Engineer: The target is OCA1, a putative tyrosine-protein phosphatase from Mycosarcoma maydis. Its sequence is: MLVPPPNYGMVEENFYRSGQPDQLNFPFLEKLGLKSVIWLAPEEPEPGFLDFCVDQNIELHHLGVLYSTNAWDPITEEVVLQALHLLVQPATYPVLVMCNLGRHRTGTVVGCFRKLQRWNLSAILEEYRRFVGGQKYRILNEQFIELFDEELVFGASY

The starting design is a helical minibinder of 87 residues: SERREERAKREGKRARAEFIERLKFFQKIIAKYADLSGEIKKAKEELDELYEEFLKDPDPNNRELDEYQYRAADIVEDFILAVMALQ

A model of the two together, with the target as the first chain:
Amino acid sequence: MLVPPPNYGMVEENFYRSGQPDQLNFPFLEKLGLKSVIWLAPEEPEPGFLDFCVDQNIELHHLGVLYSTNAWDPITEEVVLQALHLLVQPATYPVLVMCNLGRHRTGTVVGCFRKLQRWNLSAILEEYRRFVGGQKYRILNEQFIELFDEELVFGASY
Amino acid sequence: SERREERAKREGKRARAEFIERLKFFQKIIAKYADLSGEIKKAKEELDELYEEFLKDPDPNNRELDEYQYRAADIVEDFILAVMALQ
Repeated sequence: MLVPPPNYGMVEENFYRSGQPDQLNFPFLEKLGLKSVIWLAPEEPEPGFLDFCVDQNIELHHLGVLYSTNAWDPITEEVVLQALHLLVQPATYPVLVMCNLGRHRTGTVVGCFRKLQRWNLSAILEEYRRFVGGQKYRILNEQFIELFDEELVFGASY
Repeated sequence: SERREERAKREGKRARAEFIERLKFFQKIIAKYADLSGEIKKAKEELDELYEEFLKDPDPNNRELDEYQYRAADIVEDFILAVMALQ
């Protein structure tokens, strides 16, 4: 039986989101054929997951290491922009975006990605809230998504 | 692999220490306002309880630390909103 990682979701074909997987989830992840993982927490992923990435020839992008992105603090614009720069490149896919719980930091990146796709704000926030659950701190992340200037993604490419 | 574990331990200790300092900071701030409303008093009680609970947990994993962090952030947000409501 294949067990998805915590808070797993398919954002789009070949674009997945979750909390940090453990050994029970590895057979499921193998079926996804991942090329890239985007890790949004400041600490390294668990050693077992790092070994899994090496074994599967998955490129790990540890974006959280550059900034203070602990769970209490909102994810920064710079981390979101770095994630989106990867997510607009076909070579990144199939891709998994994750943090420890797959909630706020992951949800903010996905929400800003939906802005690139021109989703209306209500649909974006409904998706965000579905993966976050009942956490109150989401107000700051929702405001971040609402105010995020998606044009920065393409301007920074140059 | 042993180097990864050593780095993870250092990061965990630093993250734990930083969180404790933030909890203490907000405990001091909230205590100054606690008598102004029942909502602020509740936030004080919740934060004090969280602090005591956290101190009894000597080595939370990263998922557990994130949960503690979100709980603290929610309490502080409740406090800020309660203070704003006094205006």

What site does it cover?

Analyst: A patch of target loops and helices, including an acidic stretch around E43, the aromatic W72, and the basic R103, R105, K136 and R138. The binder meets it with helices 1 and 3. Nothing here is measured in a lab: structures and outcomes alike come from computational prediction.

Engineer: Each round builds on the current lead, initially the starting design. Is binding better after K13A/R14E/Q69K, or not?

Analyst: Not. It's predicted to be far worse. Binder Q69, on helix 3, originally rests against target A71 and W72, while K13 and R14 on helix 1 make no lasting contact. The mutant cannot be placed reliably, and no one mutation can be blamed.

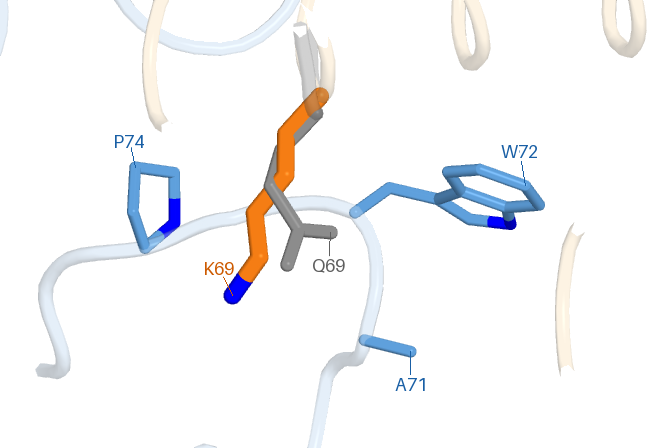
Q69K near target A71, W72 and P74, with the old binder overlaid on the new pose, the old side chain gray, the new one orange and target residues blue. In every panel, a dashed line is a polar contact in that particular model; the text follows the consensus of the predictions, so the two can differ.

Engineer: Classify A8Y as affinity-enhancing, affinity-reducing or neutral.

Analyst: Neutral, by prediction, so it isn't kept. The helix 1 alanine has no steady partner, whereas tyrosine lies against target E46 and P47 and hydrogen-bonds to E46. Losses elsewhere, including binder D66's salt bridge to target R105, may offset that gain.

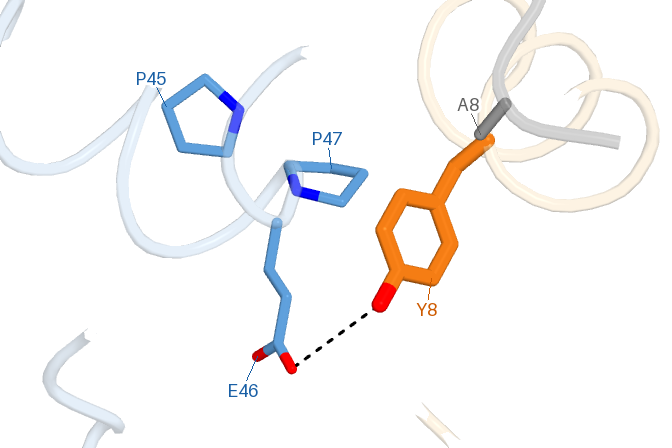
A8Y beside target P45, E46 and P47.

Engineer: Sort R22Q/F26M/Y70D into a bin: stronger binder, weaker binder or no change.

Analyst: No change is predicted, and the lead stays. On helix 1, both new residues still touch target W72, and Q22 trades a salt bridge with target D73 for a hydrogen bond to the A71 backbone. On helix 3, Y70D exchanges packing against target A71, L101 and H104 for a salt bridge to R138.

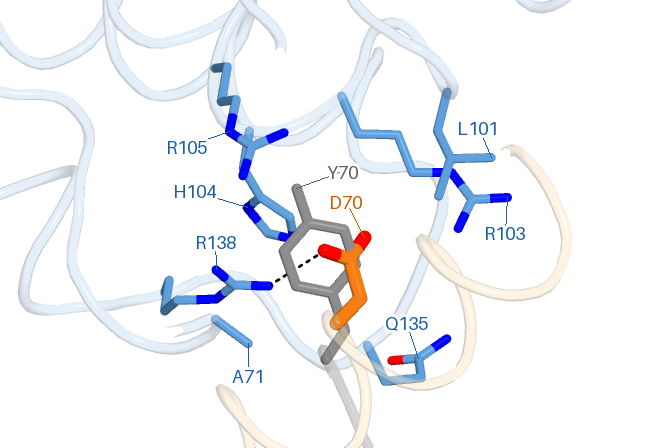
Y70D among target A71, L101, H104 and R138.

Engineer: Is binding better with Y70D alone?

Analyst: No, it's predicted to be worse, with no dependable bound arrangement. Losing the ring's packing plausibly costs more than the charge returns here. That suggests R22Q, F26M or both compensate in the previous round.

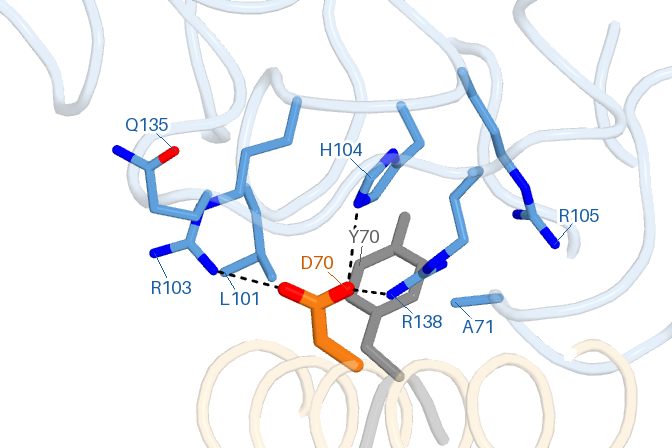
Y70D with target L101, R103, H104 and R138.

Engineer: How would you classify D35G/Y70D/M84L?

Analyst: As affinity-reducing in the prediction. Binder D35 on helix 1 and M84 on helix 3 have no stable target contacts to begin with, and the mutant's placement is uncertain. These companions apparently fail to make up for the missing tyrosine.

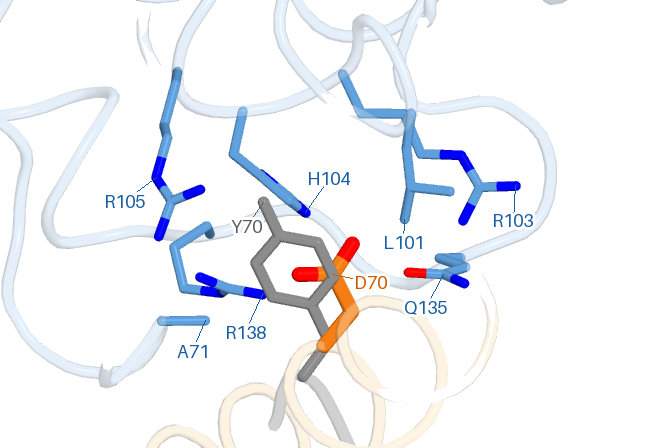
Y70D near target A71, L101, H104 and R105.

Engineer: Which bin takes N62Q/E67Q/A73W, all on helix 3?

Analyst: Probably weaker binder, as modelled. Position 62 loses target E43, and position 67 loses L101 and its salt bridge to R103. Binder A73 sits against target W72, but the tryptophan meets target F113, L116 and Q117 in a different pose. The original spot may lack room for it.

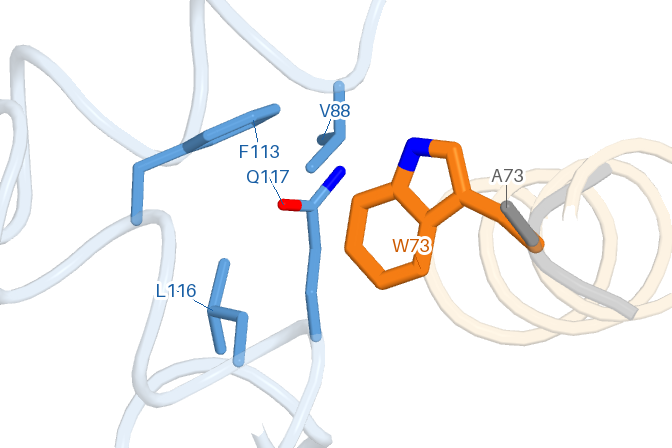
A73W near target F113, L116 and Q117, with the old binder overlaid on the new pose.

Engineer: Does Q69R improve binding?

Analyst: No, predicted binding is about unchanged, so the starting design still leads. Arginine gives up glutamine's packing on target A71 and W72 and forms a salt bridge with E43. It also approaches target R105, where repulsion may cancel the benefit.

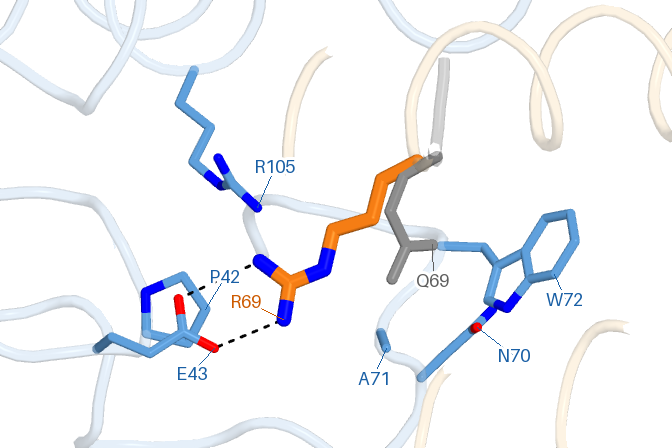
Q69R among target E43, A71, W72 and R105.

Engineer: Is Y70D/A73E enhancing, reducing or neutral?

Analyst: Strongly affinity-reducing, by prediction, and no convincing complex emerges. Besides removing the tyrosine, it puts a charge where alanine meets target W72. The drop exceeds that of Y70D alone, suggesting that glutamate suits this nonpolar contact poorly.

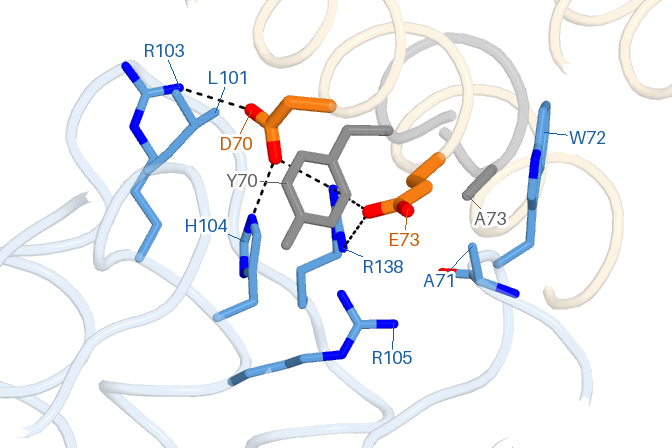
Y70D/A73E with target W72, L101, R103 and R138.

Engineer: Stronger, weaker or no change for R4L/N62S?

Analyst: Weaker, as computed. Binder R4 on helix 1 lies against target L50 and pairs with D51, and leucine does neither. Binder S62 keeps touching target E43 and adds a hydrogen bond, but binder R7 loses its salt bridge to target E44 and meets target Y67 instead. Helix 1 may have lost an anchor, though the mutations aren't separated.

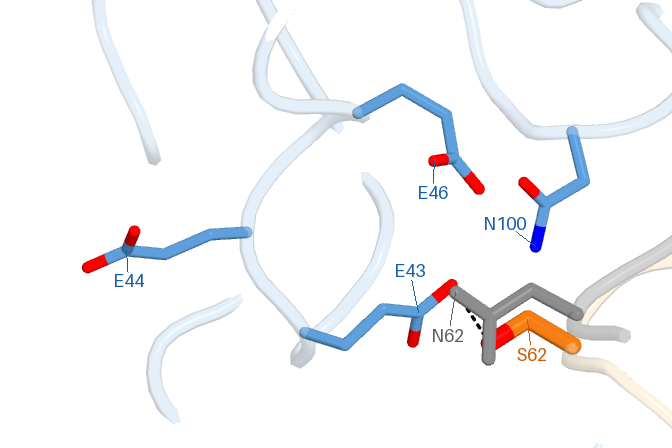
N62S beside target E43, E44 and N100.

Engineer: Is binding better after Y70N/E77D?

Analyst: No, the prediction is worse, without a trustworthy pose. Asparagine lacks the ring that covers target A71, L101 and H104, and aspartate shortens the helix 3 side chain that reaches target I139. Either could cost packing.

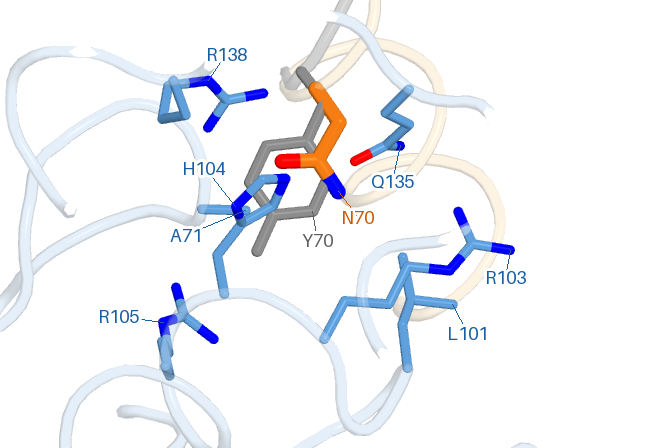
Y70N near target A71, L101 and H104.

Engineer: Classify K28E/Q69K.

Analyst: Sharply affinity-reducing in the model, with the binder's position unresolved. Binder K28 on helix 1 has no regular partner, while Q69 touches target A71 and W72. Two large drops now share Q69K, which casts suspicion on lysine without isolating it. Positive charge alone can't explain that, since arginine is tolerated.

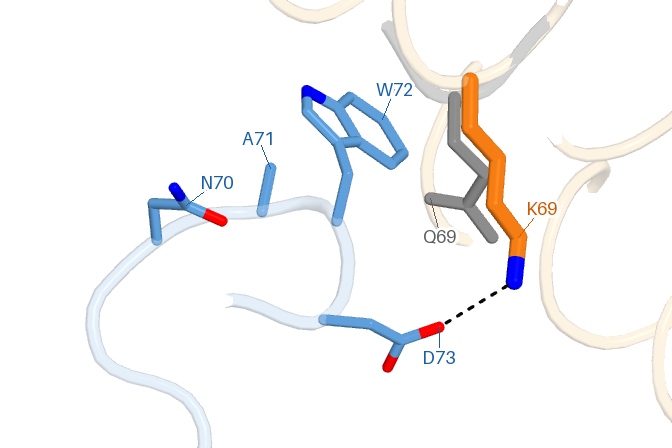
Q69K beside target N70, A71, W72 and D73.

Engineer: Where do you sort F26Y/N62S/Q69N?

Analyst: Under much weaker predicted binders. It adds a hydroxyl to a ring touching target W72, shrinks the residue beside target E43, and shortens the amide reaching target A71 and W72. With no reliable structure, the contacts can't say which matters.

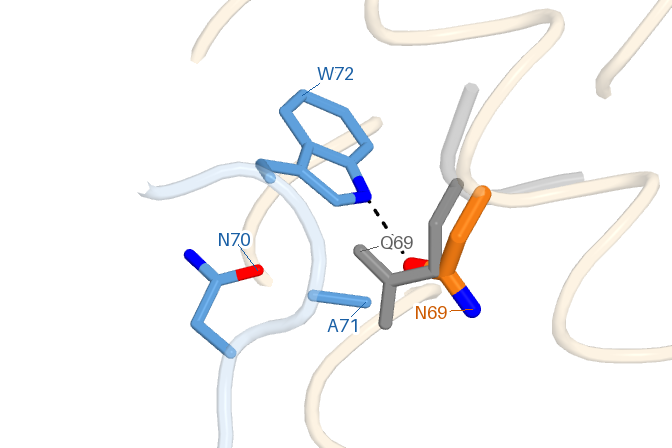
Q69N with target N70, A71 and W72.

Engineer: Does Y70T/D74W bind better, or not?

Analyst: Not. It's expected to bind far worse, and has no well-defined pose. Threonine removes the aromatic packing and generally favors helices less, while tryptophan replaces a small helix 3 acid beside target K136. Both could contribute. The starting design remains the current lead.

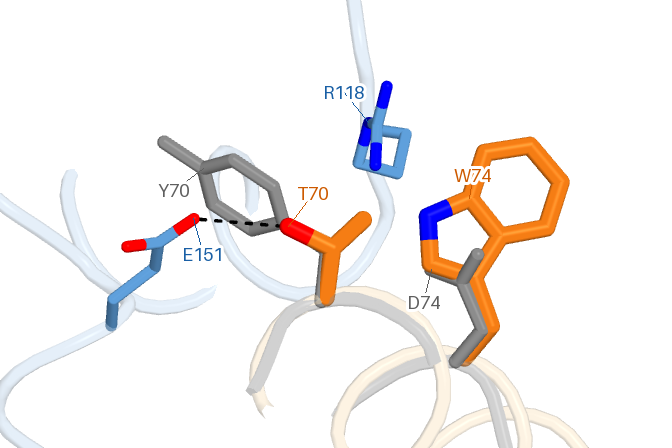
Y70T/D74W near target R118 and E151, with the old binder overlaid on the new pose.

Engineer: What class is A8Y/Q69R/Y70D?

Analyst: Slightly affinity-enhancing, by prediction, and it becomes the current lead. Binder Y8 covers target P45, E46 and P47, where alanine has no steady contact. Binder R69 and D70 replace the old packing with salt bridges, R69 to target E43 and D70 to target R103 and R138.

Singly, these mutations are neutral or harmful, so they appear to depend on one another. Perhaps the new contacts at binder positions 8 and 69 hold the aspartate where its charge is useful.

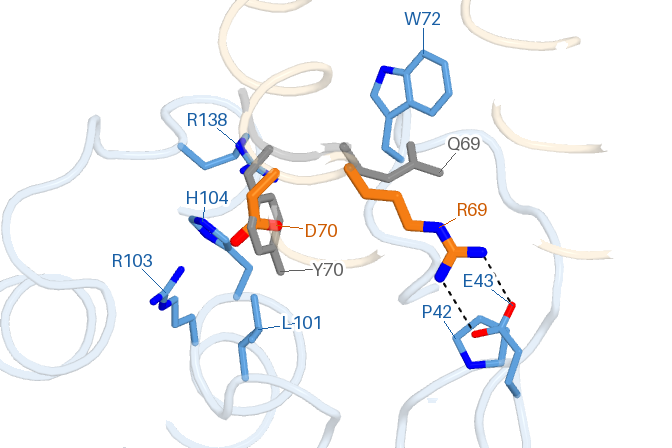
Q69R/Y70D among target E43, W72, R103 and R138.

Engineer: On that lead, which bin fits E11I?

Analyst: No change in predicted binding, so it isn't carried forward. Binder E11 on helix 1 hydrogen-bonds to the backbone of target E44 but sits near its negative charge. Isoleucine removes both interactions and leans on target E43, while binder D70 loses its bridge to target R103. The gains and losses may balance.

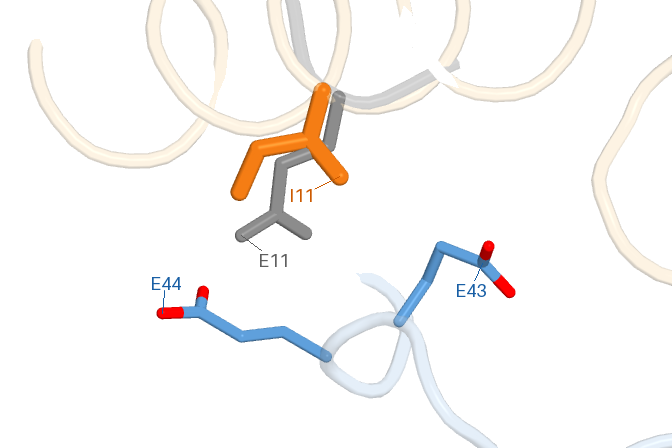
E11I beside target E43 and E44.

Engineer: Is binding better after R4I/E5F/F19M, along helix 1?

Analyst: No, slightly worse in the prediction. Isoleucine keeps contact with target P47 but loses L50 and the D51 salt bridge. Phenylalanine only grazes target P47, which the glutamate sits against, and methionine preserves contact with target W72. As with R4L/N62S, losing the arginine is a plausible cause.

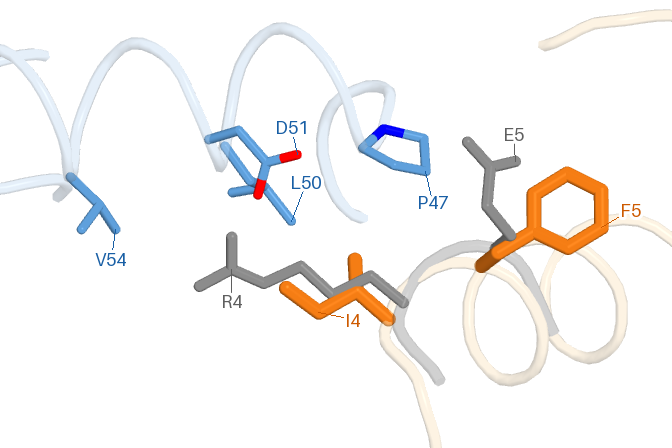
R4I/E5F near target P47, L50 and D51.

Engineer: Classify E5L/R22E/A73Y.

Analyst: Affinity-reducing, as modelled, so the lead holds. Binder position 5 loses target P47, and E22 only brushes target N70 and W72. Tyrosine at 73 meets target R138 instead of W72. A looser hold on W72 may be responsible, consistent with the other larger replacements for binder A73.

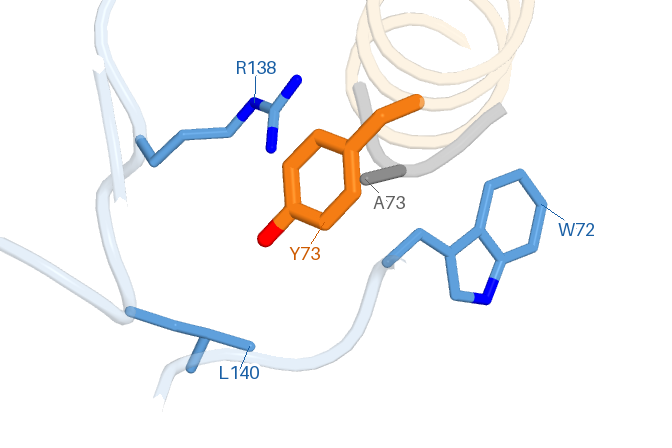
A73Y with target W72, R138 and L140.

Engineer: Sort F26M/N62G: stronger, weaker or no change?

Analyst: A much stronger binder by prediction, and the new lead. Methionine takes over phenylalanine's contact with target W72. Glycine gives up asparagine's contact with target E43, and its backbone hydrogen-bonds to target N100. Binder D70 also gains a backbone hydrogen bond to target R138.

Removing a side chain may let helix 3 settle closer, and flexible methionine may fit the tryptophan better. Neither mutation appears alone, so the credit belongs to the pair.

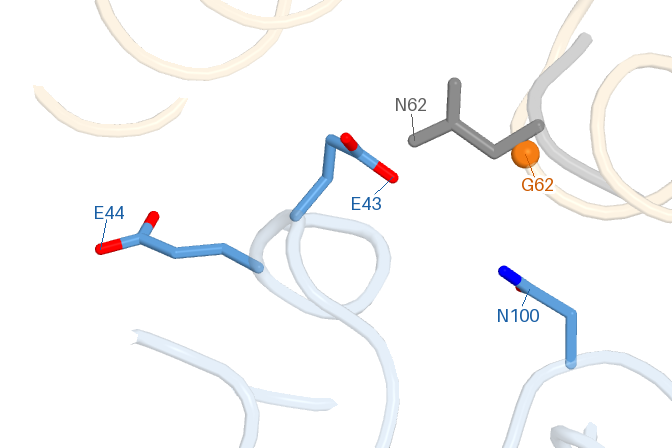
N62G beside target E43, E44 and N100.

Engineer: Is binding better after adding R22Q, or not?

Analyst: Better, yes, in the prediction, and it is kept. In the lead, the arginine simply rests on target W72. Glutamine retains that contact, adds target N70, and hydrogen-bonds to the backbone of target T69 and A71. An amide can both donate and accept hydrogen bonds, which likely suits this loop and outweighs binder E77's lost bond to the target L140 backbone.

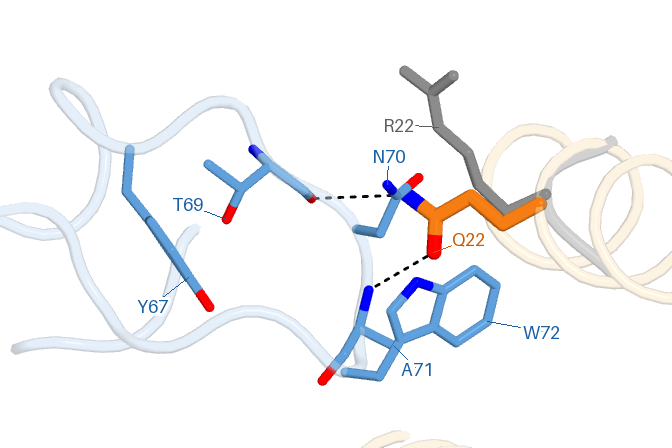
R22Q among target T69, N70, A71 and W72.

Engineer: Which design is best overall?

Analyst: The one carrying A8Y/R22Q/F26M/N62G/Q69R/Y70D. It is predicted to bind far better than the start, with a confidently modelled interface. Its sequence is: SERREERYKREGKRARAEFIEQLKFMQKIIAKYADLSGEIKKAKEELDELYEEFLKDPDPNGRELDEYRDRAADIVEDFILAVMALQ

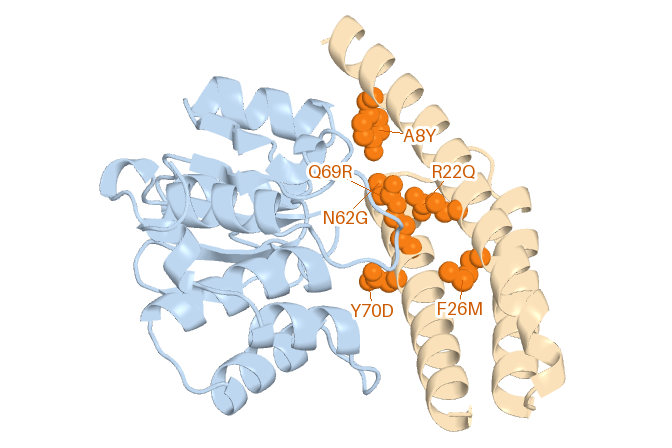
The whole final complex, with the target pale blue, the binder pale orange and side chains that differ from the start as orange spheres.

Engineer: What does this target want from a binder?

Analyst: The predictions favor a close fit around target W72, supplied by the binder's small A72 and A73 and nonpolar M26 and V76, with a neutral amide at 22 bonding to the loop backbone. Glycine at binder position 62, beside target N100, is favored together with M26.

They also favor acids along helix 3 facing the target's basic residues: binder D66 pairs with R105, E67 and D70 with R103, D74 and E77 with R138, and D78 with K136. Conversely, binder arginines 4, 7, 63 and 69 meet target D51, E44, E46 and E43, respectively, while the binder's aromatic Y8 covers target P45 through P47.

On the binder, the predictions discourage removing Y70 without supporting changes. They also lean against nonpolar replacements for R4, bulky or charged residues at 73, and lysine or asparagine at 69, though those warnings all come from combined mutations.